# An antibody Fv against CutA

The target was the divalent-cation tolerance protein CutA: MTTQFKLIFTTCKDNDEARLLAMALIEKKLAACVNILPAMTSIYIWEGEVAEATEVKLLIKTKADKMNDVFLTLKDLHSYEVPEIQVVDVATGNLAYFNWMDEVLH

The starting Fv, with its heavy chain (HC) and light chain (LC) each numbered sequentially, was: VH: QVQLVQSGAEVKKPGASVKVSCKASGYTLRFRYTHWVRQAPGQGLEWMGWIQALLGSINYAQKVQGRVTMTADTSTSTAYMDLRSLRSDDTAVYYCARPAKGRNGDVWGQGTTVTVSS VL: DIVMTQTPLSLSVTPGQPASISCKSSQSLVDEQNDTELYWYLQKPGQPPQLLIYEVSNRASGVPDRFSGSGSGTDFTLKISRVEAEDVGIYYCMQDLNDTVTFGQGTKVEIK

This is the structural model for those sequences.
Amino acid sequence: MTTQFKLIFTTCKDNDEARLLAMALIEKKLAACVNILPAMTSIYIWEGEVAEATEVKLLIKTKADKMNDVFLTLKDLHSYEVPEIQVVDVATGNLAYFNWMDEVLH
Amino acid sequence: QVQLVQSGAEVKKPGASVKVSCKASGYTLRFRYTHWVRQAPGQGLEWMGWIQALLGSINYAQKVQGRVTMTADTSTSTAYMDLRSLRSDDTAVYYCARPAKGRNGDVWGQGTTVTVSS
Amino acid sequence: DIVMTQTPLSLSVTPGQPASISCKSSQSLVDEQNDTELYWYLQKPGQPPQLLIYEVSNRASGVPDRFSGSGSGTDFTLKISRVEAEDVGIYYCMQDLNDTVTFGQGTKVEIK
């Protein structure tokens, strides 16, 4: 069984983009909180070769009923043509924290 | 419909100021970058700078640094470019633009002609 | 500042023939995400500029496939496989590396 709460991950090119997306989501009341994780190294295959890039990860804390609008906002504002957007279901957690999320997302 | 609509043509004397407006519709201006680009008669495009109102960040081209102020009014979804101490070589068409990212095309205003003559 | 140099500055083309425009930057346009920040714009007579090509070789939405971009590092080319009357105008290359923007001088394309 899972809660109504979701964690949404997306990857940004830099801190300025991450702050722009995070602030937009908060101002639209689509997330209760957005964590901006420090710069990371992404290693992946691109056109048959190993590639490396510096990127920033967002962790978006939200609810199921906000999820579609989060997607629309990310796709609209994101600099990447095909951005990473992945959803994780929250199985359980601190009830007081969930109550706070419900309050700010209403 | 995404569009940028600019204020009308201006005729100014050297030493005056001009403030050009750029009203955005069909999107939320403060979540996007707004650029200003000018084009003197018979000349190429010259970038003047950009503003990002949500982040509170601005970057001016070196050639106009100190004479230009870019602002945005989020309540009216309108960006402004104020150019001071006008000279005859500031005569140009001034464009505002929301730059493209990826395959989504950019959006340009229709242009505002500013004529500086004594 | 990154200087963008276009050649030729003027080009007169017989309809249906190819055209090629060169753009050279004073430094590499490759960013930290390994994207190359080189763009091509067309300004038709009496209109604001419009995007043709983003990141060297990708056509913007609605741009005909007769337009193609290529190049790497500091040397870039825009090709029009068959010039049509609607392609008349001034073509600009543009870079936006490091939060600044520079345009090339422009290449005027005319039909002869």
């Amino acid at each position: 069984m899972t809660t109504q709460f979701k964690l949404i991950f997306t990857t940004c090119k830099d801190n300025d983009e991450a702050r722009l997306l995070a602030m937009a989501l908060i101002e639209k009341k689509l997330a209760a909180c957005v964590n901006i994780l420090p710069a990371m190294t992404s290693i992946y295959i691109w056109e048959g070769e190993v590639a490396e890039a510096t990127e920033v990860k967002l962790l978006i804390k939200t609810k199921a009923d906000k999820m579609n609008d989060v997607f629309l906002t990310l796709k609209d504002l994101h600099s990447y043509e095909v951005p990473e957007i992945q959803v994780v279901d929250v199985a359980t957690g601190n009830l007081a924290y969930f109550n706070w999320m419900d309050e700010v997302l209403h | 419909q995404v569009q940028l609509v600019q204020s009308g043509a201006e005729v100014k004397k050297p030493g005056a100021s001009v403030k050009v407006s750029c009203k955005a519709s069909g999107y939320t201006l403060r979540f996007r970058y707004t650029h200003w680009v000018r084009q003197a008669p018979g000349q190429g495009l010259e970038w003047m700078g950009w503003i990002q109102a949500l982040l509170g960040s601005i970057n001016y081209a070196q050639k106009v640094q100190g004479r230009v102020t870019m602002t945005a009014d989020t309540s009216t979804s309108t960006a402004y470019m104020d150019l001071r101490s006008l000279r005859s070589d500031d005569t140009a068409v001034y464009y505002c633009a929301r730059p493209a990212k990826g395959r989504n095309g950019d959006v340009w205003g229709q242009g505002t002609t500013v004529t500086v003559s004594s | 500042d990154i200087v963008m140099t276009q050649t030729p500055l003027s080009l007169s083309v017989t309809p249906g023939q190819p055209a090629s425009i060169s753009c050279k930057s004073s430094q590499s346009l490759v960013d930290e995400q390994n994207d190359t920040e080189l763009y091509w714009y067309l300004q038709k007579p009496g209109q604001p500029p419009q995007l043709l090509i983003y990141e060297v070789s990708n056509r913007a939405s609605g741009v005909p496939d007769r337009f193609s971009g290529s190049g790497s590092g500091t040397d870039f080319t825009l090709k029009i496989s068959r010039v049509e009357a609607e392609d008349v105008g001034i073509y600009y290359c543009m870079q936006d590396l490091n939060d600044t923007v520079t345009f090339g001088q422009g290449t005027k394309v005319e039909i002869k």

Every structure and outcome here is a computer prediction of binding, and none was measured.

## HC CDR1 and CDR2 along the Asp16 to Lys28 helix

The first variant had histidine in place of HC Leu55, a CDR2 residue that lay against Asp16, Arg19 and Leu20 of CutA. The modelled interface deteriorated sharply, and the starting design remained the incumbent. No reliable pose emerged, but a polar ring may have been a poor substitute for leucine on the target's Leu20.

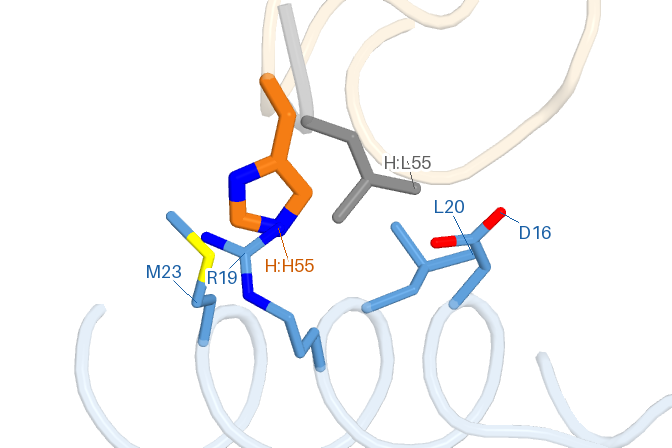
Histidine (orange) in place of HC Leu55 (gray), laid onto the earlier pose, with CutA Asp16, Arg19, Leu20 and Met23 in blue. Here and below, any dashes link polar atoms that lie close in one sampled model; the discussion ignores those that don't recur across predictions.

Leucine in place of HC Phe31 was paired with valine in place of HC Leu54. The CDR1 phenylalanine had rested on CutA Ala24, Lys28 and Leu77, and the CDR2 leucine on CutA Leu20 and Met23. A large deterioration followed, and the Fv could not be placed with confidence. Both changes shrank hydrophobic side chains, so either might have loosened the packing.

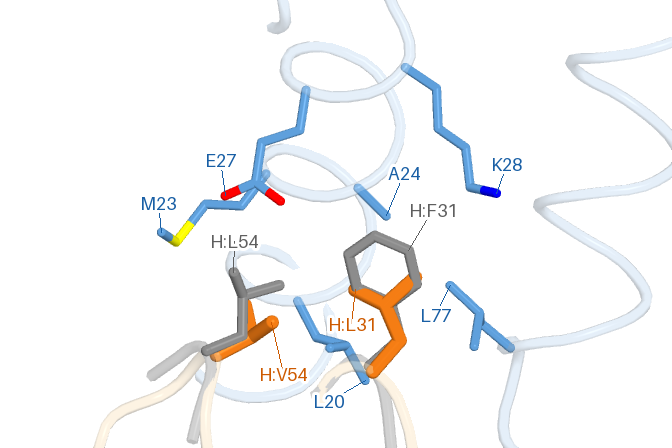
Leucine in place of HC Phe31 and valine in place of HC Leu54, with CutA Leu20, Met23, Ala24, Lys28 and Leu77.

Next came phenylalanine in place of HC Tyr33, which only grazed CutA Asp16. The modelled interface became far worse, with no dependable pose. So faint a contact did not explain the cost of removing a hydroxyl group.

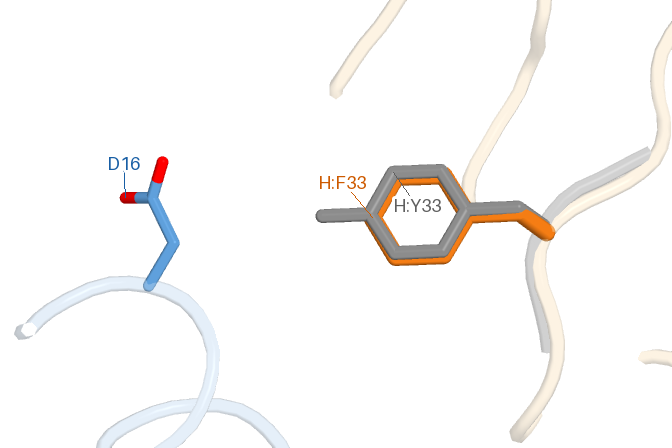
Phenylalanine in place of HC Tyr33, with CutA Asp16.

Glutamine was tried in place of HC Arg30, the salt-bridge partner of CutA Glu27. The modelled interface deteriorated greatly, and the pose was uncertain. Being shorter and neutral, glutamine presumably could not replace the attraction between opposite charges.

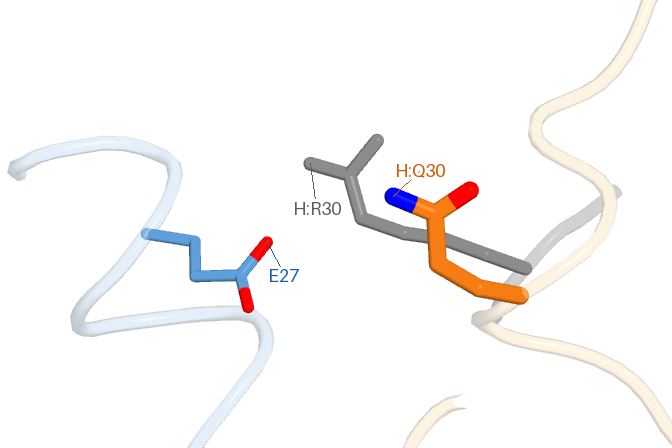
Glutamine in place of HC Arg30, with CutA Glu27.

Another variant put tyrosine in place of HC Phe31, the ring lying on CutA Ala24, Lys28 and Leu77. The modelled interface improved, and this variant became the incumbent. Tyrosine kept those contacts and added a hydrogen bond to CutA Glu27, although HC Leu55 lost touch with CutA Asp16. The gain probably came from reaching a polar partner without giving up aromatic packing.

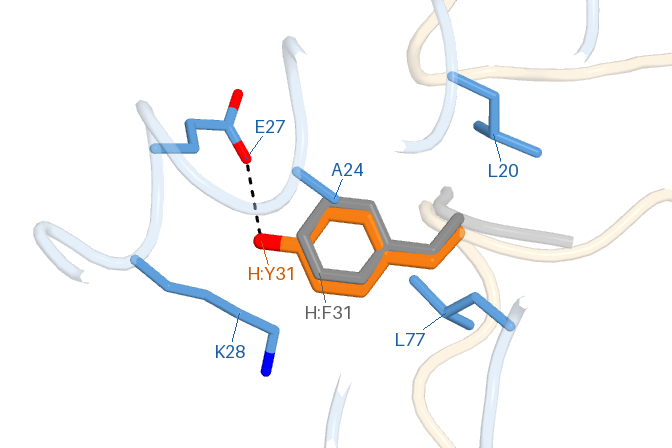
Tyrosine in place of HC Phe31, with CutA Ala24, Glu27, Lys28 and Leu77.

Aspartate in place of that HC Tyr31 was combined with asparagine in place of HC Lys101. This CDR3 lysine had hydrogen-bonded to the target backbone at Lys75 and His78 and leaned on Asp76 and His78. The modelled interface deteriorated. HC Asp31 formed a salt bridge with CutA Lys28 and still touched Leu77, but lost Ala24 and Glu27. HC Asn101 bonded to the backbone of CutA Asp76, and its loop neighbours gained contacts. The new bridge may not have repaid the loss of the ring, though neither change was tested alone.

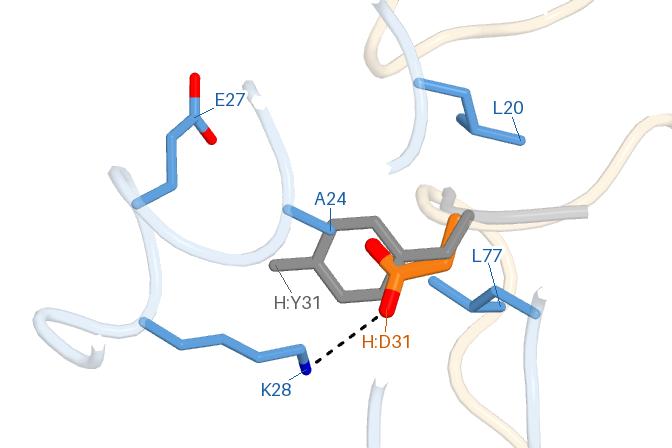
Aspartate in place of HC Tyr31, with CutA Ala24, Glu27, Lys28 and Leu77.

Lysine was put in place of HC Leu55, which now rested on CutA Arg19 and Leu20. The result was a poorer modelled interface. The lysine kept CutA Leu20 and formed a salt bridge with Asp16 but left Arg19, while hydrogen bonds from HC Lys101 and LC Tyr54 disappeared. As with histidine, a polar group seemed less suitable than leucine, here perhaps because it brought positive charge near the target's Arg19.

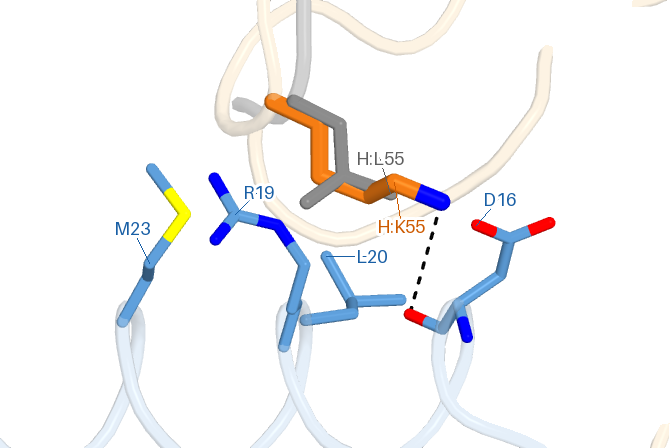
Lysine in place of HC Leu55, with CutA Asp16, Arg19, Leu20 and Met23.

Arginine in place of the same HC Leu55 came with phenylalanine in place of HC Tyr31, whose hydroxyl had reached CutA Glu27. The modelled interface deteriorated severely, leaving no trustworthy pose. Both changes plausibly contributed, since one undid an earlier gain and the other again put charge on a largely nonpolar contact.

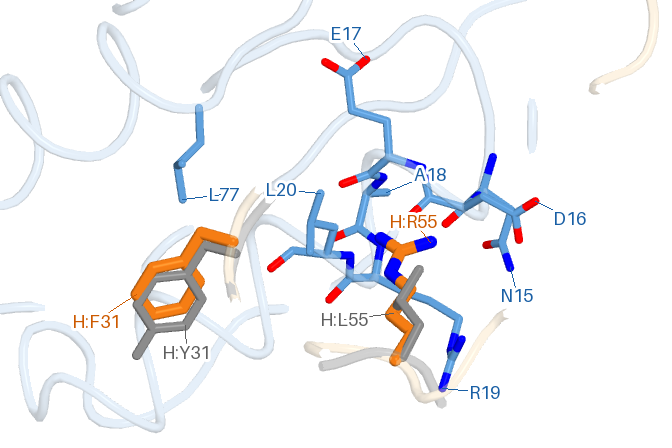
Phenylalanine in place of HC Tyr31 and arginine in place of HC Leu55, laid onto the earlier pose, with CutA Asp16, Arg19, Leu20 and Leu77.

## The CutA segment from Lys75 to Glu81

Tyrosine was tested in place of HC Arg32, which in the incumbent only brushed CutA Asp76 and Leu77. The modelled interface was essentially unchanged, and arginine stayed. Tyrosine hydrogen-bonded to the target's Asp76 and lay against Leu77, apparently an equivalent way to meet the end of this helix.

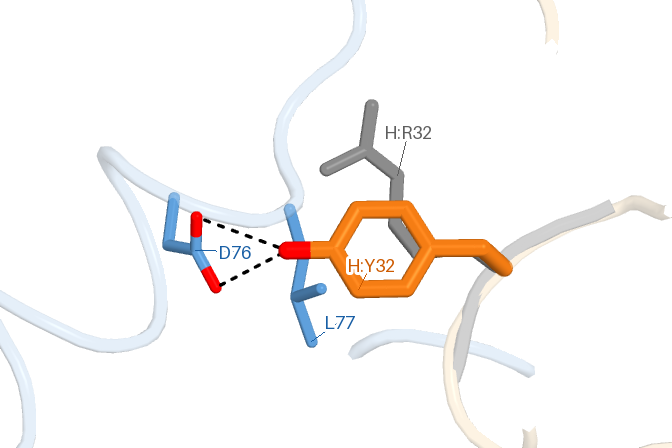
Tyrosine in place of HC Arg32, with CutA Asp76 and Leu77.

Histidine in place of HC Lys101 altered the residue that bonded to the backbone of CutA Lys75 and His78. The modelled interface held level, so the change was not kept. Histidine bonded instead to the backbone of CutA Leu77 and touched Ser79, suggesting that this segment offered interchangeable partners.

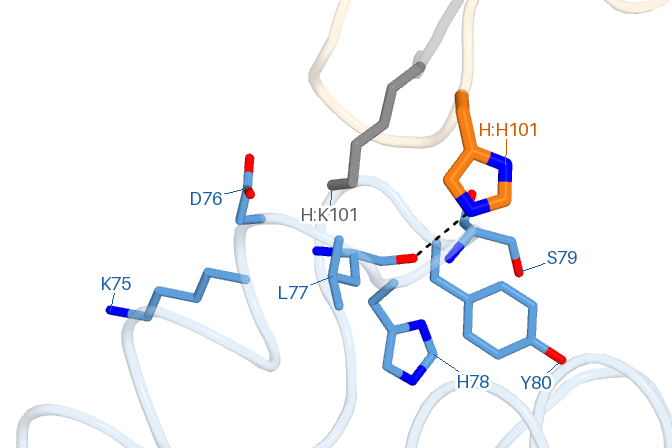
Histidine in place of HC Lys101, with CutA Lys75 through Tyr80.

Serine went in place of LC Tyr54, a framework residue hydrogen-bonded to CutA Glu81. This made little difference to the modelled interface, and the incumbent stood. Serine found no lasting contact. Nearby, HC Lys101 lost its bonds to the target backbone while HC Gly102 gained one to CutA Ser79, a rearrangement that may have compensated.

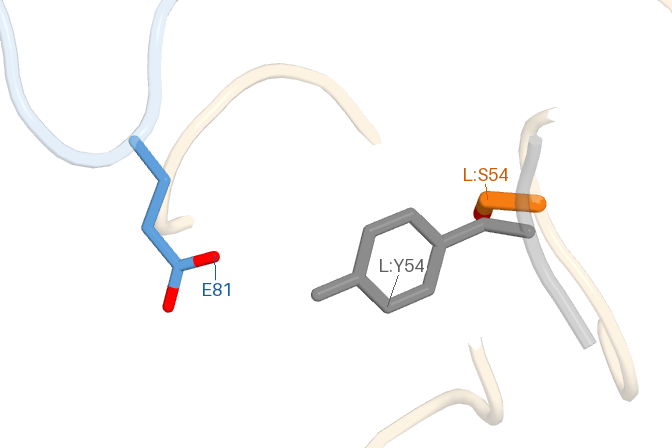
Serine in place of LC Tyr54, with CutA Glu81.

## The LC loops and HC CDR3

Methionine in place of HC Gln52, which lay on CutA Leu20, was coupled with glutamine in place of LC Glu32, a CDR1 residue bonded backbone to backbone with CutA Thr54. The modelled interface deteriorated markedly. Methionine kept its contact, but LC Gln32 scarcely reached the target's Thr54. HC Leu54 also lost CutA Leu20, while HC Leu55 gained Met23. Either the lost backbone bond or the shifted packing could have been responsible.

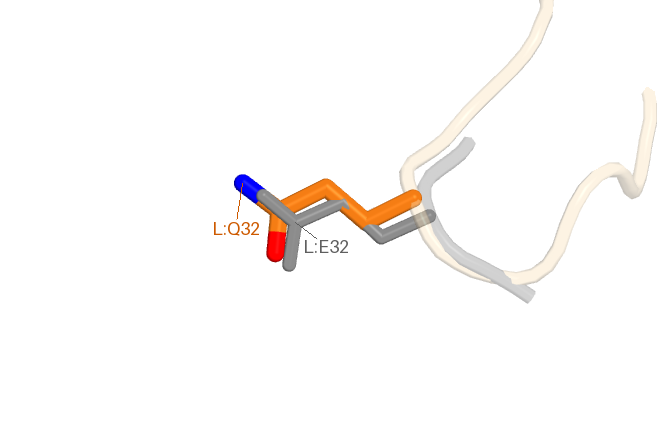
Glutamine in place of LC Glu32, with the earlier binder laid onto the new pose and no CutA residue near enough to draw.

Methionine in place of HC Tyr31 accompanied isoleucine in place of LC Gln33. The tyrosine had engaged CutA Ala24, Glu27, Lys28 and Leu77, while the glutamine had touched CutA Lys13 and bonded to the backbone there and at Thr54. The modelled interface fell far behind the incumbent's, and no convincing pose was found. Methionine lacks the ring and hydroxyl, and isoleucine's side chain cannot hydrogen-bond, so both sites may have suffered.

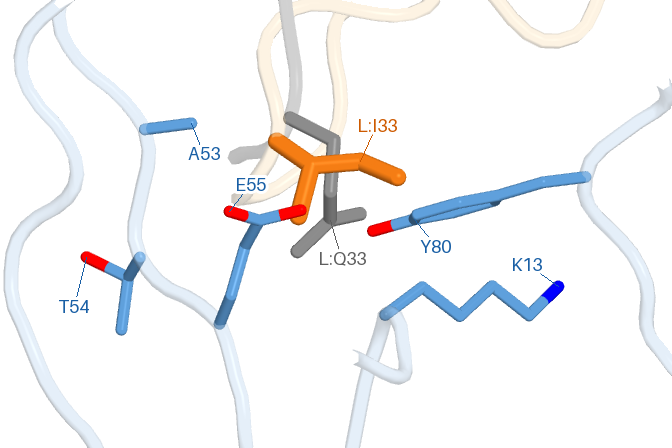
Isoleucine in place of LC Gln33, with CutA Lys13, Ala53, Thr54, Glu55 and Tyr80.

Histidine was introduced in place of HC Gly102, which had only marginal contact with CutA Glu81. The modelled interface neither improved nor deteriorated appreciably, and glycine was retained. The ring settled against that glutamate, but HC Lys101 lost its bonds to the target backbone and came near the like charge of CutA Lys13, possibly cancelling any benefit.

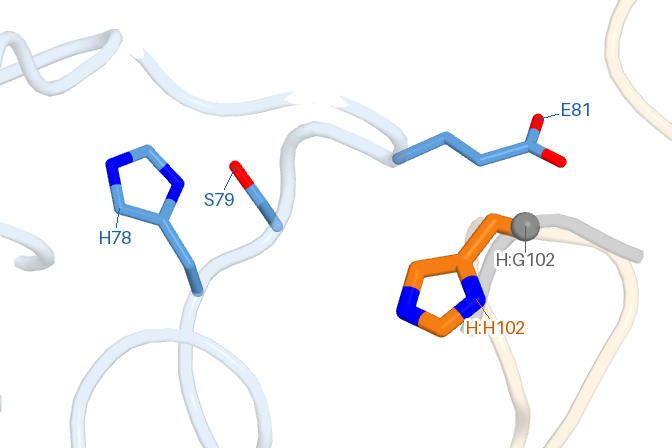
Histidine in place of HC Gly102, with CutA His78, Ser79 and Glu81.

In LC CDR3, lysine was put in place of Asp99, which sat close to the similarly charged Asp16 of CutA. An improvement in the modelled interface made this the new incumbent. The lysine formed salt bridges with the target's Asp14 and Asp16 and rested against the latter. Reversing the charge most likely turned repulsion into attraction.

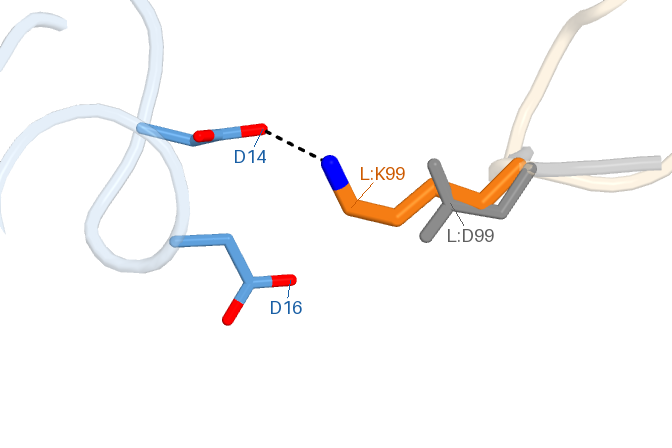
Lysine in place of LC Asp99, with CutA Asp14 and Asp16.

Serine in place of HC Lys101 was joined by lysine in place of LC Glu32. The old HC residue had by then bonded to the backbone of CutA Lys75, Asp76 and His78, and the old LC residue to that of Thr54. The modelled interface improved, and both changes were carried forward. LC Lys32 preserved the backbone bond, whereas HC Ser101 only skimmed CutA His78 and Ser79. HC Gly102 gained a backbone bond with CutA Ser79, and HC Arg103 traded a bond to CutA Glu81 for packing against Lys75. A smaller residue may have let the loop resettle, or the LC lysine may have suited the acidic CutA strand around Thr54, but the effects could not be separated.

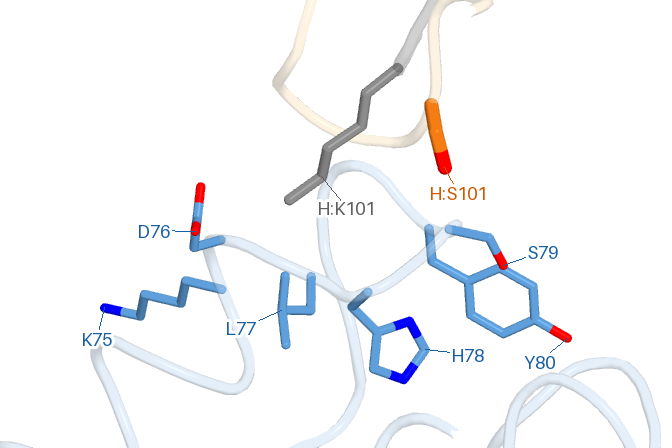
Serine in place of HC Lys101, with CutA Lys75 through Tyr80.

Alanine in place of HC Arg32 was tried with histidine in place of LC Lys99. In this incumbent the arginine held CutA Asp76 by a salt bridge and a bond to its backbone, and the lysine bridged CutA Asp14 and Asp16. The modelled interface deteriorated, and neither change was adopted. Alanine made no stable contact and histidine hardly reached its aspartates, although HC Asn104 gained a hydrogen bond to CutA Asp76. Lost charge pairing at either site, or both, was the likely cause.

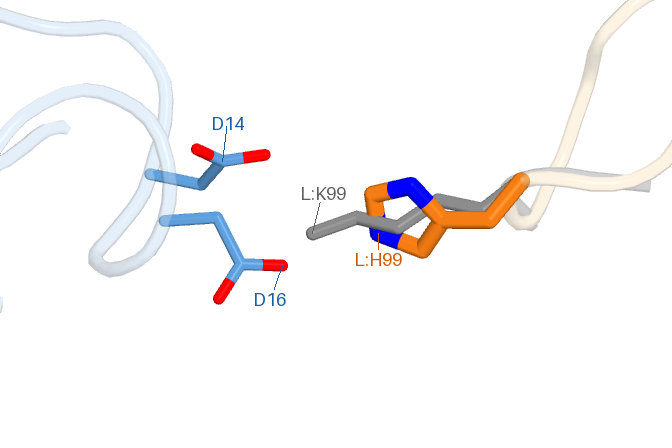
Histidine in place of LC Lys99, with CutA Asp14 and Asp16.

## The interface as a whole

The best design carried tyrosine in place of HC Phe31, serine in place of HC Lys101, lysine in place of LC Glu32 and lysine in place of LC Asp99. Its interface was modelled with confidence and had improved greatly over the start.

Its sequence was: VH: QVQLVQSGAEVKKPGASVKVSCKASGYTLRYRYTHWVRQAPGQGLEWMGWIQALLGSINYAQKVQGRVTMTADTSTSTAYMDLRSLRSDDTAVYYCARPASGRNGDVWGQGTTVTVSS VL: DIVMTQTPLSLSVTPGQPASISCKSSQSLVDKQNDTELYWYLQKPGQPPQLLIYEVSNRASGVPDRFSGSGSGTDFTLKISRVEAEDVGIYYCMQDLNKTVTFGQGTKVEIK

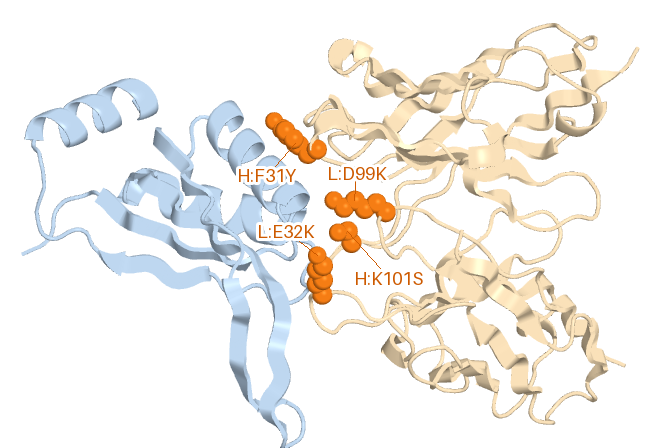
The whole complex, with CutA in pale blue, the Fv in pale orange and side chains that differ from the start as orange spheres.

The predictions favored nonpolar cover along the CutA helix, with leucines at HC 54 and 55 over the target's Leu20 and its neighbours. At HC 31 they preferred tyrosine, whose ring spanned CutA Ala24, Lys28 and Leu77 while its hydroxyl reached Glu27. Around this core they favored positive side chains facing the target's acids: HC Arg30 at Glu27, LC Lys99 at Asp14 and Asp16, and, less strictly, HC Arg32 at Asp76, where tyrosine did about as well. Bonds from LC 32 and LC Gln33 to the target backbone appeared worth preserving, though that evidence came only from paired changes. HC 101, HC 102 and LC 54 were more tolerant.

The changes to avoid, on these predictions, were histidine or a basic residue at HC 55, loss of the charge at HC 30, an acid at LC 99 and probably a nonaromatic residue at HC 31. HC Tyr33 was also best left with its hydroxyl, however little it touched CutA.